The target was the ribonuclease VapC from Synechococcales.

Target sequence: MSLPLALDTNVLVRLLTNDDPEQAERAAHLIDGSSACFVPITVTLELEWVLRGAYRLSPEVVIRAFEGLMAIPQVHLEHDDQVLNALEWHRHGLDFADSLHLARSEGCRALISFDRSLARCAAGLGLTPAVEEP

Starting nanobody binder, numbered sequentially along its chain: EVQLVESGGGLVQPGGSLRLSCTTSTSLSNLIEIGWYRQAPGKQRELVASIIGERIKYYADSMKGRFTISRDNARNTVFLEMNNLTTEDTAVYYCNALKYDPDGEELEYWGQGTQVTVSS

Folding the sequences together gives this model.
């Protein structure tokens, strides 16, 4: 059983946007021929930022893109259960990065933040840990 | 401007199958997302399935396992294969596409729809 291949953000961007068809085809061929591909959580975070910022995709399209990627049998996102939670919270209006930070804070007493809107939204959704100011 | 033309709808008995087609006026590679929505009488339009980029597929939970989306780049066509249909699948099915324009805004396009009726 071979070790998985790690996928960088630009590989996923090519695959999702097809903005460079030759590289998109190479990325797809690599994934099709691999037994396991791994997406580090830092790449997951960067990917949302790139898709939203550079490609101006709406939250709904970004969420579908992630869910589609996660549906590929050989593609495994680091802490995928926490990513799924973050995507669901993002669907309900929380910023994705904030949602992922909160999901990764599982087991902490609180997530400390100056962002009152984040605190209010997280409380309204009943999320744990609580989001608190210093 | 992108034009989308649906075909393949019709009347089918419960348990039956249909294949819907959506032909586009532009290369599929120019689209960020293309897929299918449906709207039953008195209900909101809902996503059925879509393809993002070349091959990232999304299915609404209720459609998984029964519906298959695919694309043929040479014919600029996207297909929805619908199997094991029930009367709850009766709706107008619309092709939908999103295109990224150079000014950085999403452009959304809809077809006119094709009727699918499932009745005994």
């Amino acid at each position: 059983m071979s070790l998985p291949l790690a996928l960088d953000t630009n590989v996923l961007v090519r695959l999702l946007t097809n903005d460079d068809p030759e590289q998109a085809e190479r990325a797809a061929h690599l994934i099709d021929g691999s037994s396991a591909c791994f997406v580090p959580i830092t790449v997951t975070l960067e990917l949302e930022w790139v898709l939203r910022g550079a490609y101006r995709l709406s939250p709904e399209v970004v969420i579908r893109a992630f869910e589609g990627l996660m549906a590929i049998p050989q593609v495994h996102l680091e802490h995928d259960d926490q990513v799924l939670n973050a995507l669901e919270w993002h669907r309900h209006g929380l910023d994705f990065a904030d949602s992922l930070h909160l999901a990764r804070s599982e087991g902490c007493r609180a997530l400390i933040s100056f962002d009152r809107s984040l605190a209010r939204c997280a409380a309204g959704l009943g999320l744990t840990p609580a989001v608190e100011e210093p | 401007e992108v034009q989308l033309v649906e075909s393949g709808g019709g009347l089918v008995q419960p348990g039956g199958s249909l294949r819907l087609s959506c032909t586009t006026s532009t290369s599929l590679s120019n689209l960020i997302e293309i897929g299918w929505y449906r709207q039953a009488p008195g209900k909101q339009r809902e996503l059925v399935a879509s393809i993002i980029g070349e091959r990232i597929k999304y299915y609404a939970d209720s459609m998984k396992g029964r519906f298959t989306i695919s694309r043929d780049n040479a014919r600029n066509t996207v297909f929805l294969e619908m199997n094991n249909l029930t009367t709850e699948d009766t709706a107008v099915y619309y092709c939908n596409a999103l295109k990224y324009d150079p000014d950085g805004e999403e452009l959304e396009y809809w077809g006119q729809g094709t009727q699918v009726t499932v009745s005994s």

All structures, outcomes and judgments of binding here came from computation, not experiment.

The first variant carried the binder mutations Glu33→Phe in CDR1 and Glu54→Pro in CDR2. Glu33 had formed a salt bridge with target Arg64, and Glu54 a hydrogen bond with target Asn18. The variant scored below the starting design, which remained the current lead. Phe33 lay against target Val61, Arg64 and Ala65, and Pro54 against target Asn18 and Ala24, but binder Ile32 and Ile52 lost their packing. The new contacts probably did not repay these losses and the two missing polar bonds.

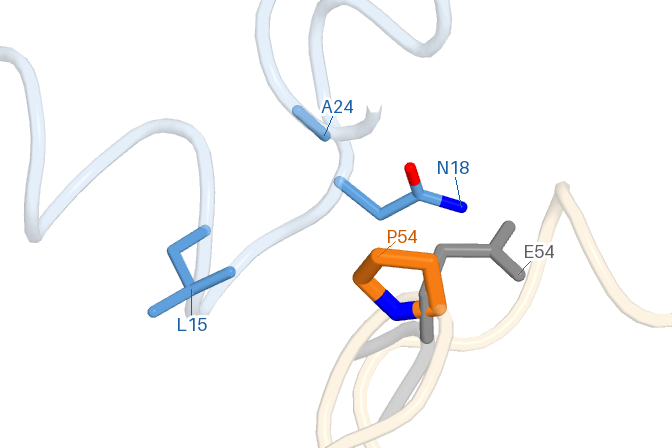
Glu54→Pro is shown with the old side chain in gray, the new one in orange, and target Leu15, Asn18 and Ala24 in blue. Dashes in these pictures mark polar contacts in a single prediction; the discussion ignores those that don't recur across predictions.

Glu33→Leu changed the same salt-bridging residue, while Ile52→Val shortened a CDR2 side chain that had rested on target Arg64 and Ala65. This pair scored far below the current lead and could not be placed confidently on the target. Altering two partners of target Arg64 at once may have undermined the interface.

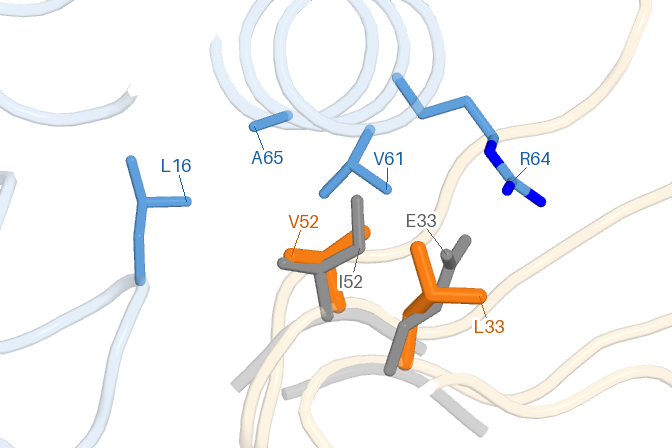
Ile52→Val and Glu33→Leu are shown with target Leu16, Val61, Arg64 and Ala65.

Glu54→Arg and Arg55→Phe changed neighbors in CDR2. Glu54 had bonded to target Asn18, and Arg55 had touched target Leu15 and Ala28 while pairing with Asp32. The result scored below the current lead. Arg54 gained a salt bridge to target Glu25 and a backbone hydrogen bond to Leu15, and Phe55 met target Leu15, Ala28 and Ile72. Losing the bridge to target Asp32, and binder Ile56's contact with target Leu15, may have outweighed these gains.

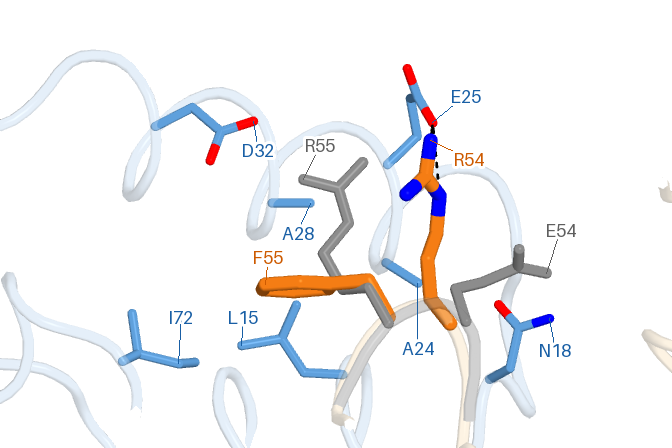
Arg55→Phe and Glu54→Arg appear with target Leu15, Asn18, Ala24, Glu25, Ala28, Asp32 and Ile72.

In CDR1, Ser29→Thr replaced a residue that had grazed target Asn18, and Glu33→Arg reversed the charge facing target Arg64. The variant scored far below the current lead, with no reliable binding position. Repulsion between the two arginines was a plausible cause.

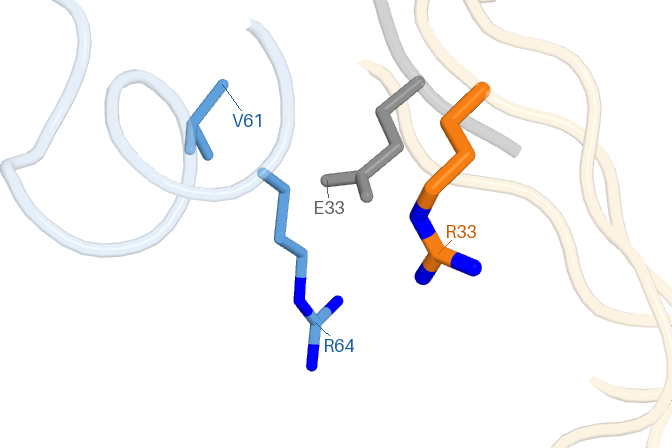
Glu33→Arg is shown with target Val61 and Arg64.

Ile32→Leu altered a CDR1 contact with target Leu57, and Ile52→Val again trimmed the contact with target Arg64 and Ala65. Although both mutations were conservative, they scored far below the current lead and left the complex uncertain. The exact shape of one or both isoleucines seemed to matter.

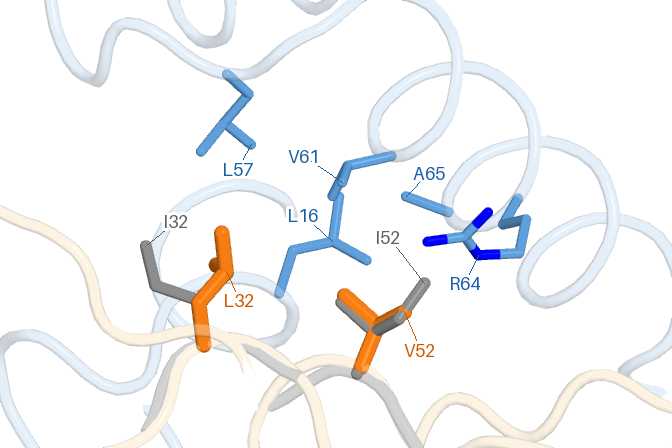
Ile52→Val and Ile32→Leu appear with target Leu16, Leu57, Val61, Arg64 and Ala65.

The next variant put Leu98→Tyr and Glu106→Tyr into CDR3. Leu98 had only brushed target Val61, whereas Glu106 had hydrogen-bonded to the backbone of target Ser58. It scored below the current lead. Tyr98 settled against target Val61 and Tyr106 against target Leu57, but this packing apparently did not offset the added bulk or the lost bond.

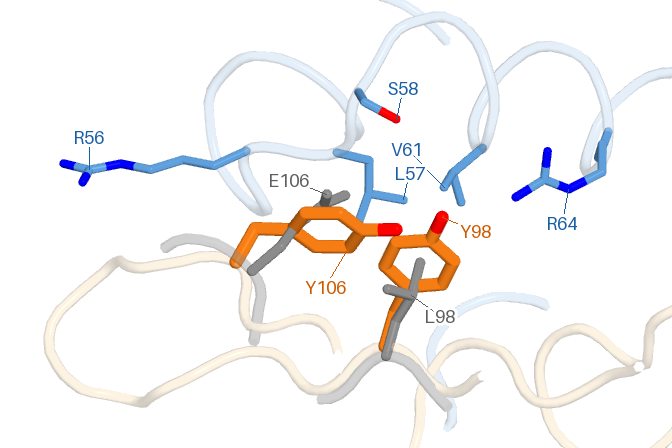
Glu106→Tyr and Leu98→Tyr are shown with target Arg56, Leu57, Ser58, Val61 and Arg64.

Glu33→Tyr replaced the charged partner of target Arg64, and Ile56→Phe enlarged a CDR2 residue nestled against target Leu15, Leu16 and Gly68. Together they scored far below the current lead, and no dependable complex emerged. The missing salt bridge, crowding by the rings, or both could have been responsible.

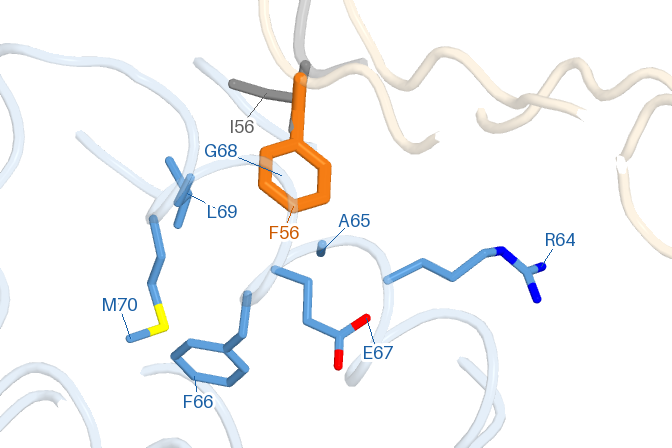
Ile56→Phe is shown on the earlier design's pose with target Arg64, Ala65, Phe66, Glu67, Gly68, Leu69 and Met70.

Ile52→Val was then paired with Tyr58→Asp in CDR2. Both old residues had touched target Arg64, with Ile52 also reaching target Ala65 and Tyr58 target Glu67. The variant scored far below the current lead and had no convincing placement. Aspartate may have sacrificed ring packing while bringing a negative charge near target Glu67, although Val52 had accompanied the same failure twice before.

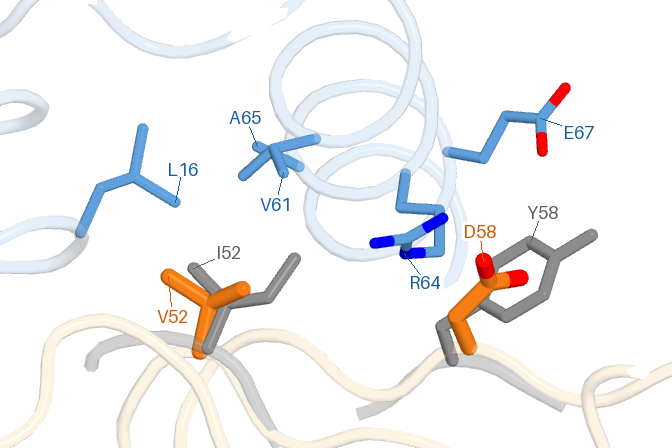
Ile52→Val and Tyr58→Asp are shown on the earlier design's pose with target Leu16, Val61, Arg64, Ala65 and Glu67.

Arg55→His and Glu106→Met replaced two charged residues, one bridged to target Asp32 and the other bonded to the backbone of target Ser58. This variant scored above the current lead and took its place. His55 fitted against target Leu15, Ala24, Glu25 and Ala28, and Met106 against target Leu57. Binder Tyr100 shifted its hydrogen bonding from the backbone of target Ala54 to those of Tyr55 and Arg56. A compact ring and a flexible nonpolar chain probably suited these largely hydrophobic patches, though their contributions could not be separated.

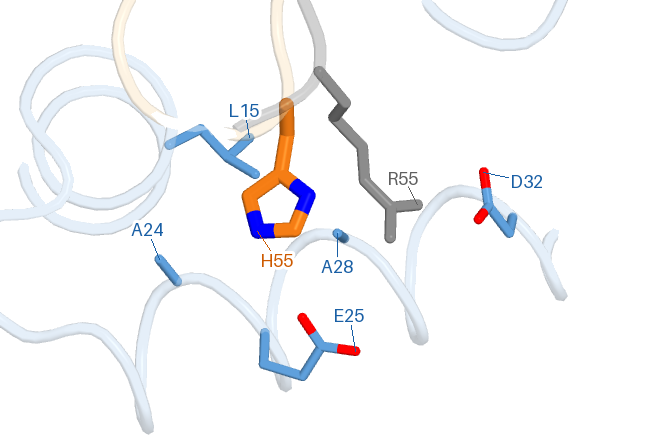
Arg55→His appears with target Leu15, Ala24, Glu25, Ala28 and Asp32.

On this new background, Tyr58→Ser removed the ring lying against target Arg64 and Glu67, and Leu98→Arg changed a marginal contact with target Val61. The pair scored far below the current lead, with the binder's position unresolved. Lost packing or extra positive charge near target Arg64 might have explained it.

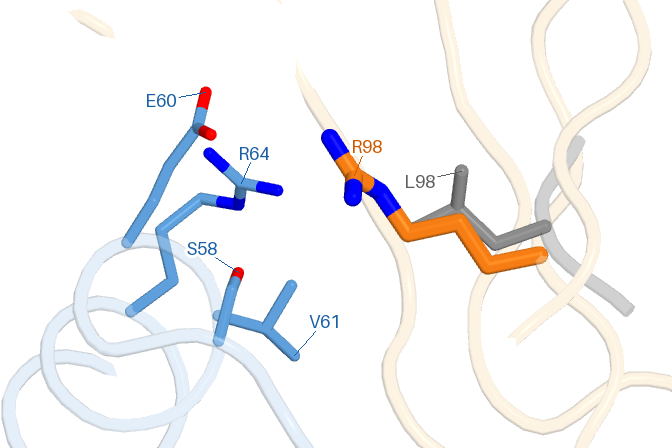
Leu98→Arg is shown with target Ser58, Glu60, Val61 and Arg64.

Ser29→Arg came with Ile56→Leu. Ser29 had skimmed target Asn18, and Ile56 now contacted target Leu15, Leu16, Gly68 and Leu69. The variant scored far below the current lead. Arg29 stayed peripheral, Leu56 traded target Leu15 for Ala65, and binder His55 lost target Glu25. Moving the side-chain branch farther from the backbone at position 56 may have disturbed the fit of CDR2, but an effect of Arg29 was not excluded.

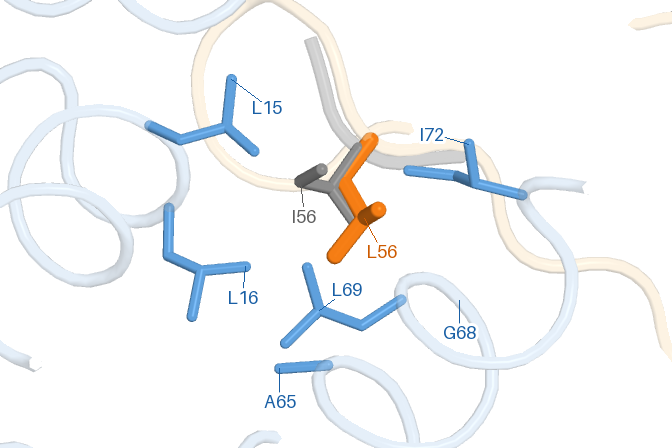
Ile56→Leu appears with target Leu15, Leu16, Ala65, Gly68, Leu69 and Ile72.

Tyr58→Arg and Tyr100→His replaced two tyrosines, the first resting on target Arg64 and Glu67, the second, in CDR3, on target Tyr55 and Arg56. The combination scored far below the current lead and yielded no trustworthy arrangement. As with aspartate and serine at binder position 58, loss of that ring was a likely contributor.

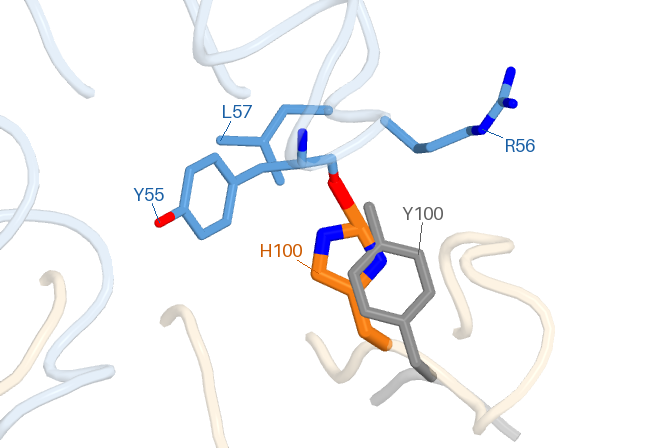
Tyr100→His is shown with target Tyr55, Arg56 and Leu57.

Tyr100→Phe removed the hydroxyl from a residue bonded to the target backbone, and Met106→Trp enlarged the residue touching target Leu57. This variant scored far below the current lead. Phe100 still met target Tyr55 and Arg56 but made no hydrogen bonds to them, Trp106 lay on target Ser58 instead of Leu57, and binder His55 lost target Glu25. Either the missing bonds or the bulky indole could have been costly.

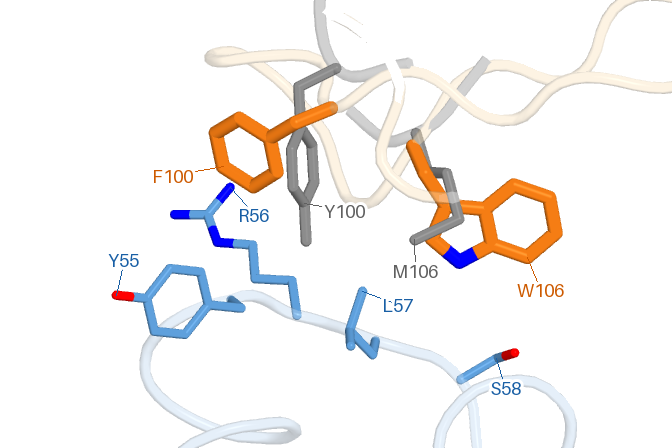
Tyr100→Phe and Met106→Trp appear with target Tyr55, Arg56, Leu57 and Ser58.

Tyr100→Ser shortened the side chain covering target Tyr55 and Arg56, while Gly104→Ala changed a CDR3 residue whose backbone had bonded to target Arg56. The variant scored about level with the current lead and was not kept. Ser100 only grazed target Tyr55, as Ala104 did target Arg56. The old contacts thus appeared dispensable, which cast more suspicion on Trp106 in the preceding variant.

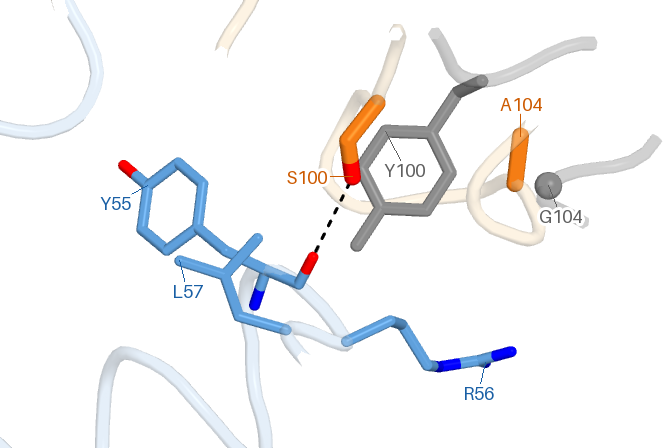
Tyr100→Ser and Gly104→Ala are shown with target Tyr55, Arg56 and Leu57.

Ile56→Val trimmed the residue against target Leu15, Leu16, Gly68 and Leu69, and Asp103→Glu lengthened a CDR3 residue with no consistent target contact. Scoring above the current lead, this variant replaced it. Val56 kept all those partners except target Leu69, Glu103 found no steady partner, and binder Tyr100 let go of target Arg56. Valine, branched like isoleucine, may have preserved a fit that leucine did not, but the contacts alone did not explain the gain.

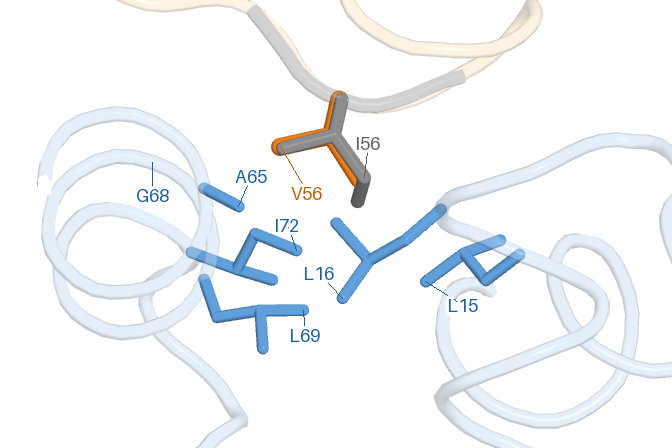
Ile56→Val appears with target Leu15, Leu16, Ala65, Gly68, Leu69 and Ile72.

Glu54→Gln neutralized the residue hydrogen-bonded to target Asn18, and Leu107→Val shortened a CDR3 residue lacking any stable target contact. The pair scored above the current lead and was retained. Gln54 stayed against target Asn18 without the hydrogen bond, and Val107 gained no partner. The contacts offered no clear reason, although removing a charge at the interface may have helped.

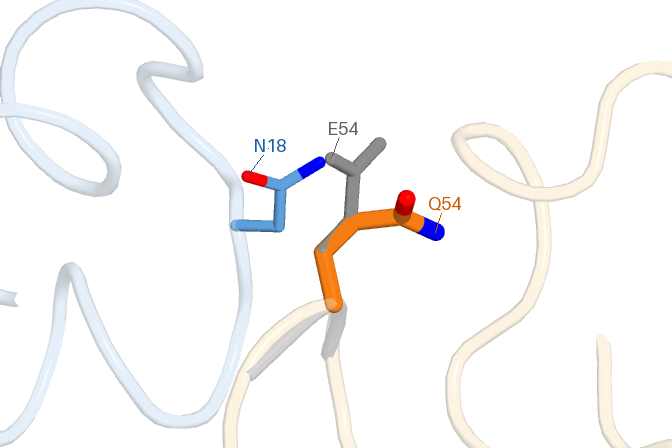
Glu54→Gln is shown with target Asn18.

This last variant was the best overall. Carrying Glu54→Gln, Arg55→His, Ile56→Val, Asp103→Glu, Glu106→Met and Leu107→Val, it scored far above the starting design, and its interface was predicted with confidence.

Final sequence: EVQLVESGGGLVQPGGSLRLSCTTSTSLSNLIEIGWYRQAPGKQRELVASIIGQHVKYYADSMKGRFTISRDNARNTVFLEMNNLTTEDTAVYYCNALKYDPEGEMVEYWGQGTQVTVSS

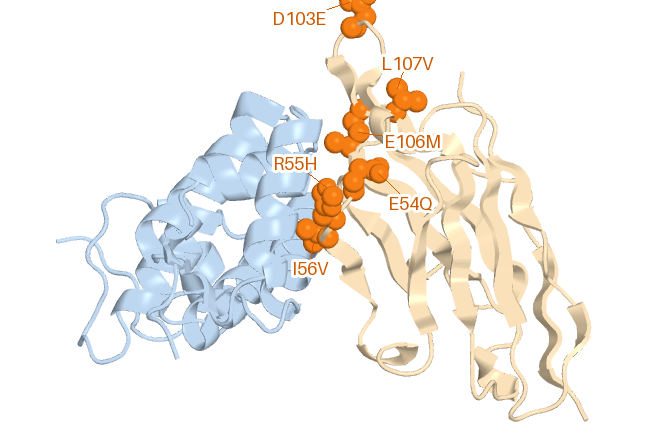
The final complex is shown with the target in pale blue, the binder in pale orange, and side chains that differ from the start as orange spheres.

The predictions favored a binder that surrounded target Arg64 with an acidic Glu33 and packing from Ile52, Tyr58 and framework Leu47. Every variant that changed binder position 33, 52 or 58 scored lower, though mutations always came in pairs, so individual effects remained inferences. Elsewhere in CDR2, the favored arrangement kept Gly53 backbone-bonded to target Leu16, with a neutral amide at 54, a compact ring at 55 and a small β-branched side chain at 56 against target Leu15, Leu16 and Gly68. In CDR3 it placed a flexible hydrophobic residue at 106 against target Leu57 and paired Glu105 with target Arg56, while Tyr100 appeared less essential.

On the binder, the predictions argued against removing or reversing the charge at 33, shortening Ile52, giving up the ring at 58, putting leucine or phenylalanine at 56, and placing large aromatic residues at 106. Added packing alone did not reliably improve predicted binding.